Engineer: The target is a bacterial DUF190 domain-containing protein, or possibly one domain of it: MAIKATFFLPQRDNDGRDLTSEINAVQEECFVAFGGWTLMGYFKGVWRMESGVRQTDVSAVYMVILEEVDLPLLEAILKRFKAKTTQEAIFLEVVQNVDIRFL

The starting design is a 92-residue minibinder: GLRITIRRSGSISIEEDEDDEDEDLLELAARIAEEASGYFDPERDPEKILIYILSVLEADDDYEVEGHIDDDDDDDEDADAVEVDIRKRKRR

Predicted structure:
Amino acid sequence: MAIKATFFLPQRDNDGRDLTSEINAVQEECFVAFGGWTLMGYFKGVWRMESGVRQTDVSAVYMVILEEVDLPLLEAILKRFKAKTTQEAIFLEVVQNVDIRFL
Amino acid sequence: GLRITIRRSGSISIEEDEDDEDEDLLELAARIAEEASGYFDPERDPEKILIYILSVLEADDDYEVEGHIDDDDDDDEDADAVEVDIRKRKRR
Repeated sequence: MAIKATFFLPQRDNDGRDLTSEINAVQEECFVAFGGWTLMGYFKGVWRMESGVRQTDVSAVYMVILEEVDLPLLEAILKRFKAKTTQEAIFLEVVQNVDIRFL
Repeated sequence: GLRITIRRSGSISIEEDEDDEDEDLLELAARIAEEASGYFDPERDPEKILIYILSVLEADDDYEVEGHIDDDDDDDEDADAVEVDIRKRKRR
């Protein structure tokens, strides 16, 4: 059963380091594992940290179509990104029970 | 170091290069290999198994990990599908 997943990858870590190489690795793995990915755009996000400080970041928003059984693999890929980039959390939205067709 | 081999049949073997490899790494490698083979069929989806194992292990800076998918040079169920080599990274 196919599902749609959407996830955000920040362009820089908390120290301002460019994360392009880590993002490229996720892209390649999604291509190999799921057949592809779609870059939906870049979104500016604003978060309130526990300290009360406003944090602004820019994230690349990706969509992938995968089989439901593949979800643990996508999660493992994103957990590695999280660990390699010292992110506190990675946004992942999963939409199930959708009629997805490739014409 | 350790070598995980997953065959097309789903059979898993883990080989050690040295007698005194870390027992925790051996247990971790066995668990990850079993998880990947439980999620995905090594004959049908060896790429997913490889990516899963690499992703889990590479999330930990303590390990150097390399892996590959074997070509179909033997149609036997004993043929290798995925091989992953693991060793602890020496960071001082």

Where do they meet?

Analyst: On a helical face of the target. Its V32, A33, V69, P72, L73, A76 and I77 offer nonpolar surface, alongside charged E29, D70, K79, R80 and K84. The binder presents Y39 from its first helix, F40 from the following loop, and E47, K48, I51, Y52, S55, E58 and A59 from its second helix. All structures and binding effects here come from prediction, not laboratory measurement.

Engineer: With that design as the baseline, what's the verdict on E58->Y?

Analyst: Unfavorable: much weaker predicted binding. The binder's E58 lies against target R80 and forms a salt bridge with it. Tyrosine has no negative charge to offer, which probably explains why the mutant has no reliable docked position.

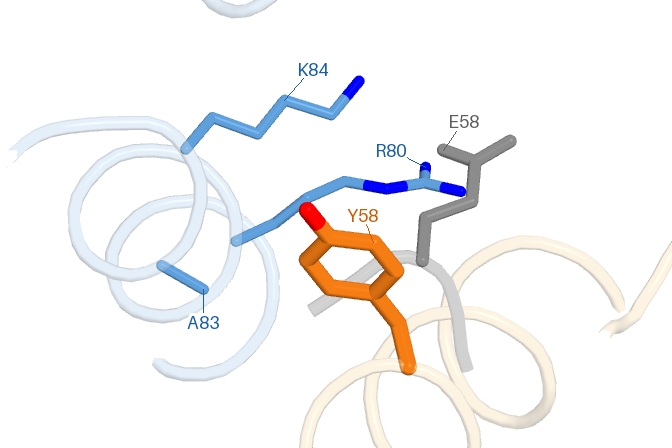
E58->Y near target R80, A83 and K84, with the old side chain gray, the new one orange and target residues blue. Throughout, dashed lines are the polar contacts of just the one model drawn; only those that persist from model to model count as bonds in the text.

Engineer: Is binding impaired by Y39->S/S55->K?

Analyst: Yes, severely, in the prediction. The binder's Y39 rests on target P72 and its S55 on target A76, but the mutant finds no convincing placement. Serine may cover too little of the proline, or lysine may crowd the alanine; the pair doesn't separate these effects.

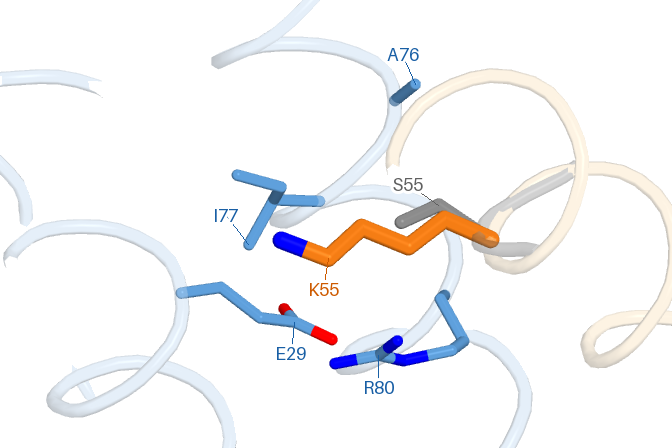
S55->K, overlaid on the baseline pose, near target E29, A76, I77 and R80.

Engineer: Judge the F40->V mutant: does binding drop?

Analyst: Yes, it's predicted to drop. The binder's F40 reaches from its loop to target D70 and L73, whereas valine keeps no lasting contact, presumably being too short. Binder Y39 picks up target L73 and binder R44 forms a salt bridge with target D70, but these evidently don't compensate.

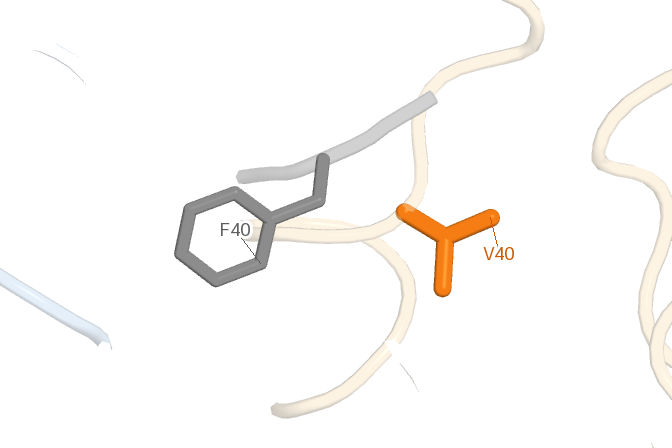
F40->V, with the old binder overlaid on the new pose and no target residue close enough to draw.

Engineer: Is S55->A/A59->L likely to gain or lose affinity?

Analyst: Likely to lose a great deal. At binder position 55, alanine keeps serine's contact with target A76 and adds R80. At 59, alanine touches target R80, but the larger leucine makes no consistent contact. That casts suspicion on leucine, though neither substitution is isolated here.

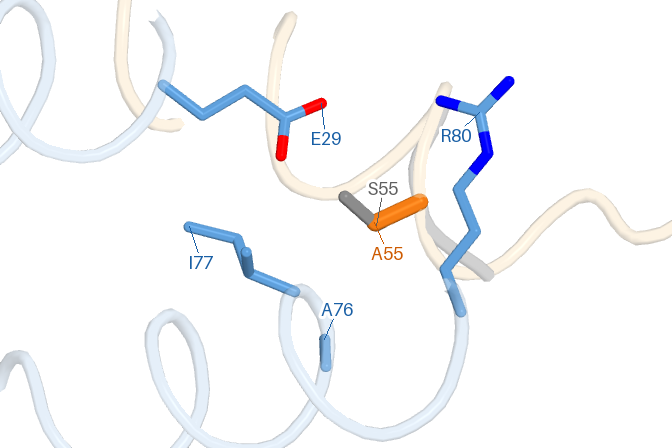
S55->A beside target E29, A76, I77 and R80.

Engineer: True or false: the binder's D73->E would cost it some binding.

Analyst: False; predicted binding is retained. Neither side chain engages the target from this loop, and the charge is unchanged. The baseline keeps aspartate.

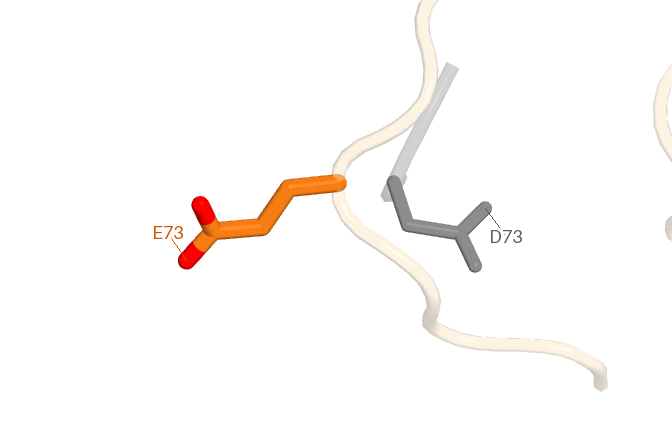
D73->E, with no target residue near enough to show.

Engineer: What's the verdict on I51->P?

Analyst: Strongly unfavorable for predicted binding. The binder's I51 sits centrally, against target E29, V32, L73 and I77. Proline removes much of that nonpolar bulk and lacks the backbone NH a helix needs. Either could explain why no dependable complex emerges.

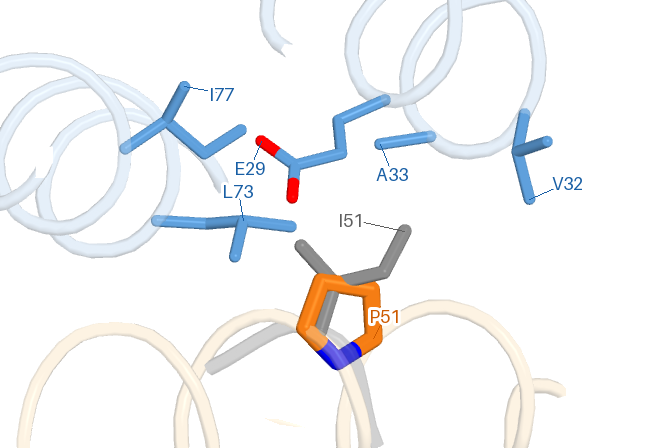
I51->P, overlaid on the baseline pose, among target E29, V32, A33, L73 and I77.

Engineer: Is binding impaired by Y39->Q/F40->G?

Analyst: Yes, predicted binding is badly impaired. The binder's two rings cover target P72, D70 and L73; without them its placement becomes uncertain. Lost packing is a plausible cause, and glycine may also loosen the loop, but the blame can't be divided.

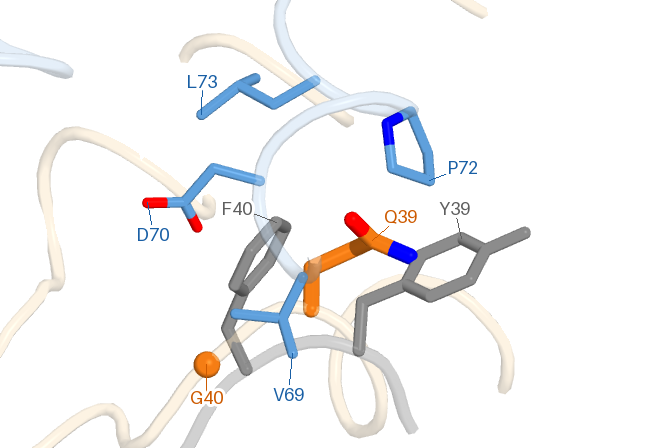
Y39->Q/F40->G beside target V69, D70, P72 and L73.

Engineer: Judge A59->K: does binding drop?

Analyst: Yes, the prediction drops steeply. The binder's A59 nestles against target R80, and the lysine mutant has no trustworthy pose. A positive charge so near target K79 and R80 is probably repelled.

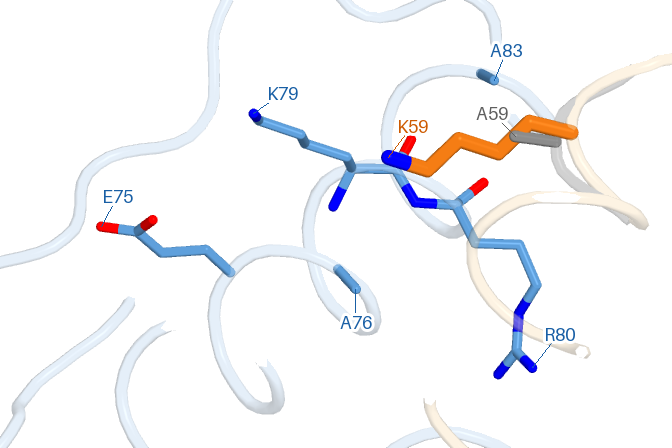
A59->K, overlaid on the baseline pose, near target A76, K79, R80 and A83.

Engineer: Would S55->T gain or lose affinity?

Analyst: It's expected to lose heavily. The binder's S55 fits against target A76, yet one extra methyl group leaves the docking unresolved. The space may be too tight for a branched side chain, and threonine is also a poor helix former.

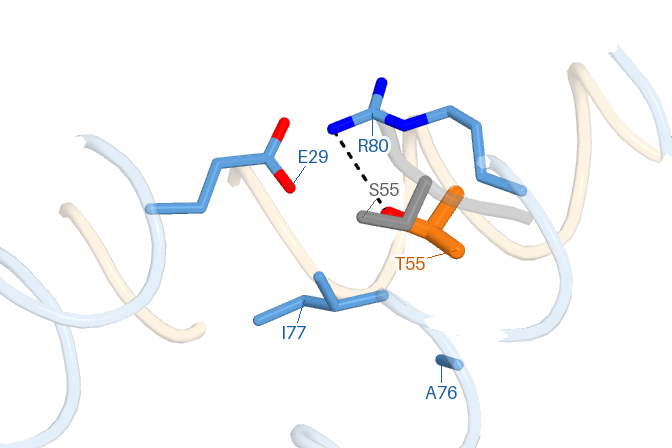
S55->T near target E29, A76, I77 and R80.

Engineer: True or false: S13->I would cost some binding.

Analyst: False; it gains predicted binding. Position 13 lies on the binder's second strand, where neither residue holds a contact with the target, so the contacts don't explain this. Isoleucine suits strands and might steady the fold. S13->I joins the baseline.

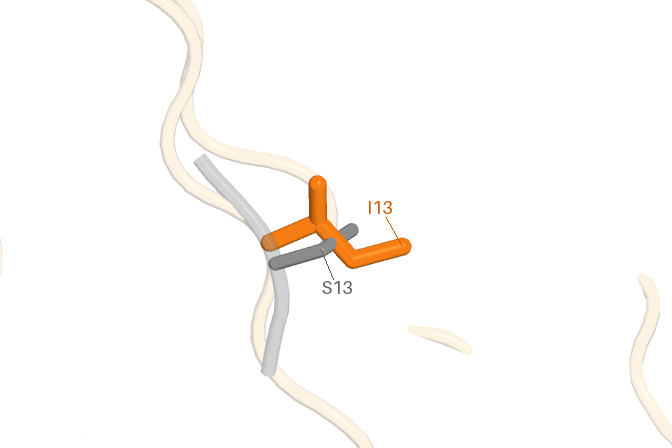
S13->I, with no target residue within drawing range.

Engineer: What's the verdict on S55->A, on that baseline?

Analyst: Favorable: stronger predicted binding. Serine touches target A76, while alanine also meets I77 and R80. Small, nonpolar and helix-friendly, it plausibly lets the binder settle closer, in a spot where threonine fares badly. This also points to leucine as the trouble in S55->A/A59->L, although the background differs. S55->A is carried forward.

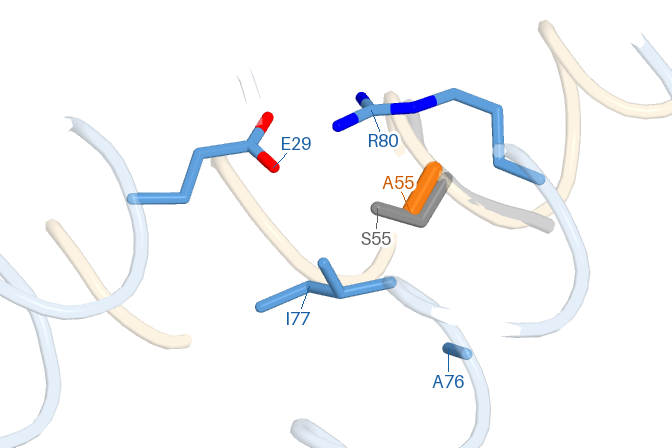
S55->A facing target E29, A76, I77 and R80.

Engineer: Is binding impaired by Y52->M/A59->L?

Analyst: Yes, predicted binding suffers greatly. In this baseline the binder's Y52 spans target P72, L73 and A76, and methionine lets go of A76. Binder L59 does touch target R80, as alanine does. Both mutants containing L59 fare poorly, but losing the broad tyrosine ring could matter too.

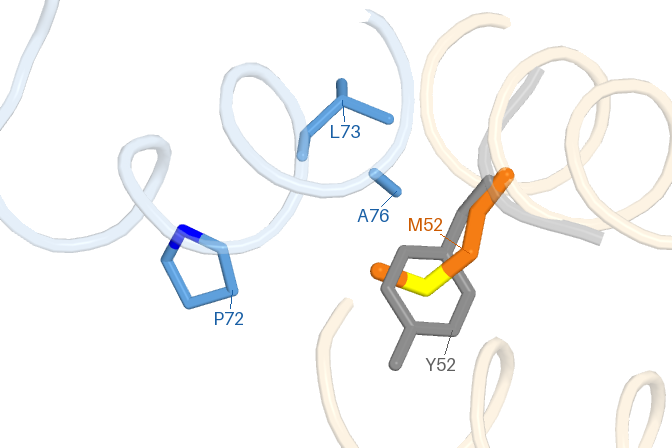
Y52->M beside target P72, L73 and A76.

Engineer: Judge Y52->K: does binding drop?

Analyst: Yes, sharply, as modelled. The tyrosine's packing over target P72, L73 and A76 gives way to an uncertain pose. Lysine probably suits this patch poorly, bringing a narrow chain and a charge to a nonpolar surface.

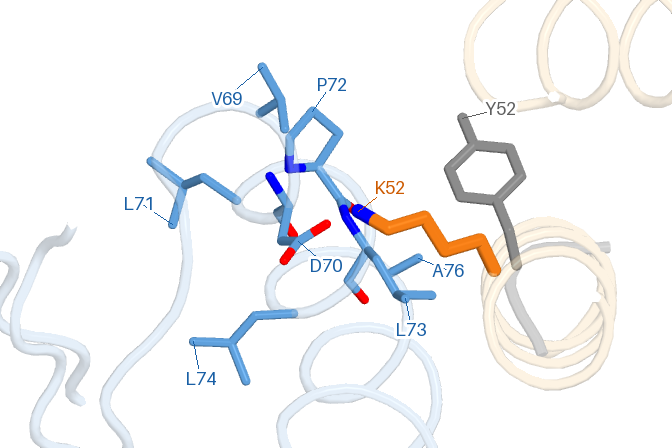
Y52->K, overlaid on the baseline pose, near target D70, P72, L73 and A76.

Engineer: Is A59->Q likely to gain or lose affinity?

Analyst: Likely neither; affinity probably holds. Glutamine keeps alanine's contact with target R80 and adds K79, while binder A55 loses R80. So size alone seems not to be the problem at 59: a neutral, polar chain may suit these basic neighbors better than lysine or leucine. The baseline keeps alanine.

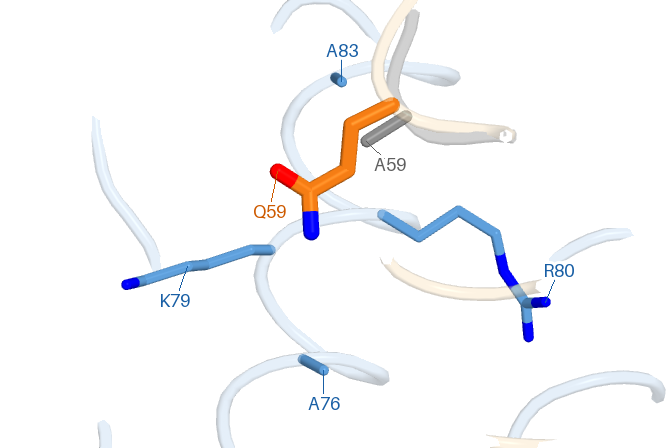
A59->Q near target A76, K79, R80 and A83.

Engineer: True or false: F40->Q would cost some binding.

Analyst: True, predicted binding weakens. Glutamine forms a hydrogen bond with target D70 but gives up phenylalanine's packing on D70 and L73. Like valine, it leaves L73 untouched, which suggests that a polar bond can't replace the ring's coverage.

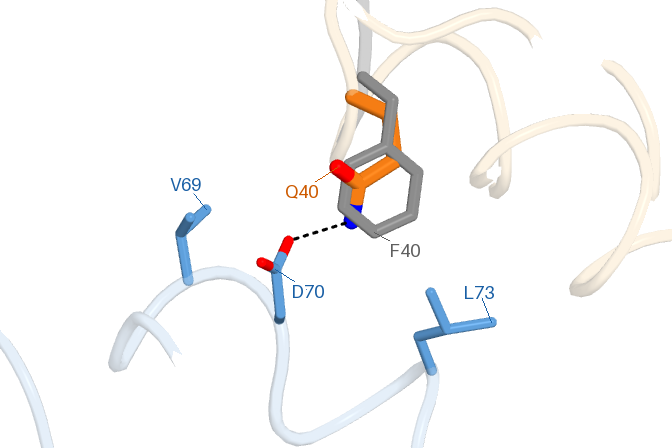
F40->Q beside target V69, D70 and L73.

Engineer: What's the verdict on Y39->M/F40->Y?

Analyst: Favorable: binding is predicted to strengthen. Binder M39 retains target P72 and extends to V69. Binder Y40 preserves the packing on target L73 while hydrogen bonding to D70 and the backbone of V69, so it combines a ring with polar anchoring. Binder A55 loses target R80. Neither substitution can be credited alone, and both enter the baseline.

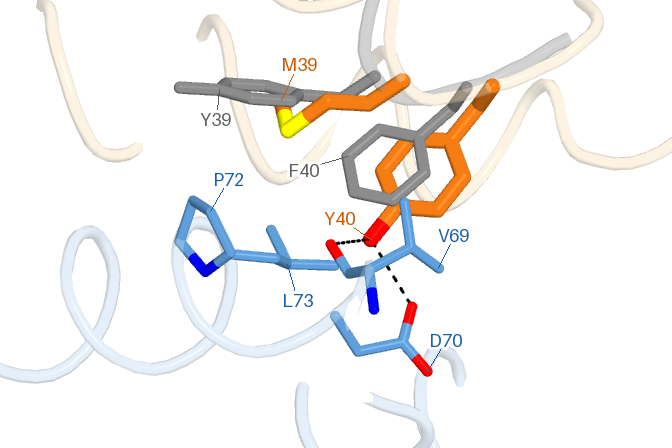
Y39->M/F40->Y against target V69, D70, P72 and L73.

Engineer: Is binding impaired by E58->W?

Analyst: Yes, the predicted loss is large. Tryptophan still lies against target R80, and there is a new backbone hydrogen bond with target K84. But the salt bridge disappears, and binder A55 loses target I77. Together with the tyrosine result, this suggests that the position needs its negative charge more than extra surface.

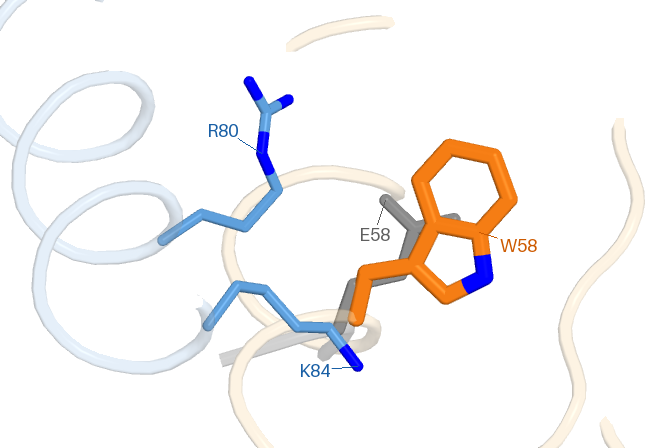
E58->W next to target R80 and K84.

Engineer: Judge E47->K/A59->P: does binding drop?

Analyst: Yes, computed binding plunges. The binder's E47 touches target V32 and its A59 touches target R80, but the mutant can't be placed with confidence. Proline could distort the second helix, and the charge reversal could also hurt; their effects aren't separable.

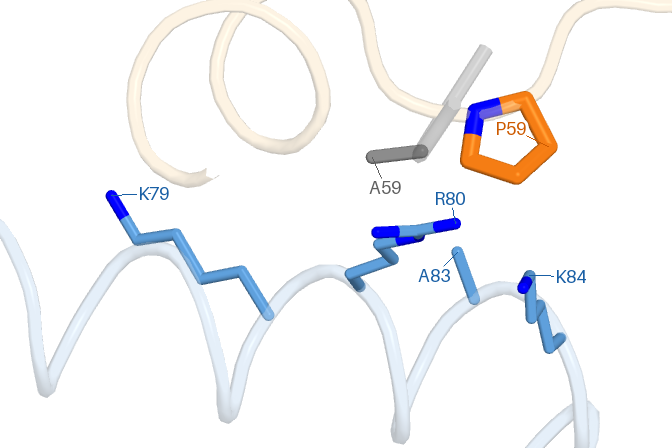
A59->P near target K79, R80, A83 and K84.

Engineer: Would L54->Q gain or lose affinity?

Analyst: Probably neither. Leucine and glutamine both just graze target R80, so this binder position seems too peripheral for the change in polarity to matter. The baseline keeps leucine.

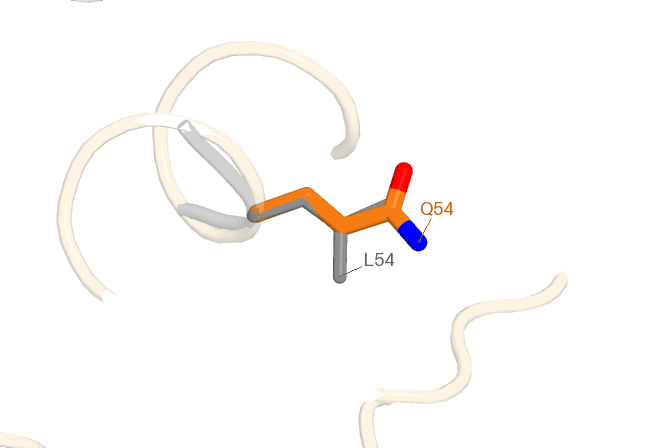
L54->Q, with no target residue close enough to appear.

Engineer: Which design comes out best overall?

Analyst: The one carrying S13->I/Y39->M/F40->Y/S55->A. Its predicted binding is far better than the starting design's, and its interface is modelled with confidence. Its sequence is: GLRITIRRSGSIIIEEDEDDEDEDLLELAARIAEEASGMYDPERDPEKILIYILAVLEADDDYEVEGHIDDDDDDDEDADAVEVDIRKRKRR

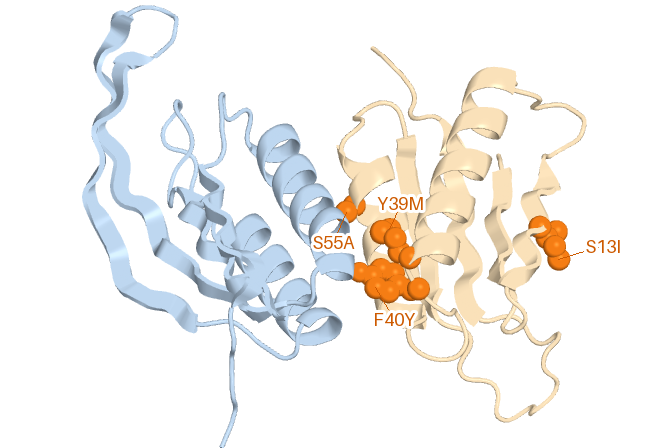
The final complex, with the target pale blue, the binder pale orange and side chains that differ from the start as orange spheres.

Engineer: So what does this target want from a binder?

Analyst: The predictions favor a helix fitted closely to the nonpolar face, with polar anchors at either end. In the middle, binder I51 covers target V32, L73 and I77, and the ring of binder Y52 covers target P72, L73 and A76. Binder position 55 should be tiny, with alanine preferred against target A76 and I77.

At one end, they favor binder M39 paired with Y40, supplying nonpolar packing around target V69, P72 and L73 and hydrogen bonds to D70 and the V69 backbone. Binder K48 keeps a salt bridge with target D70 and binder E47 touches target V32, though neither is varied alone. At the other end, target R80 calls for the acidic binder E58, with alanine or glutamine at 59. Away from the interface, isoleucine is favored at binder position 13, for reasons that remain unclear.

They disfavor losing the ring at binder position 40, threonine at 55, aromatics at 58, lysine at 52 or 59, probably leucine at 59, and proline in the contacting helix. A new contact isn't necessarily a gain when it displaces a salt bridge or well-fitted packing.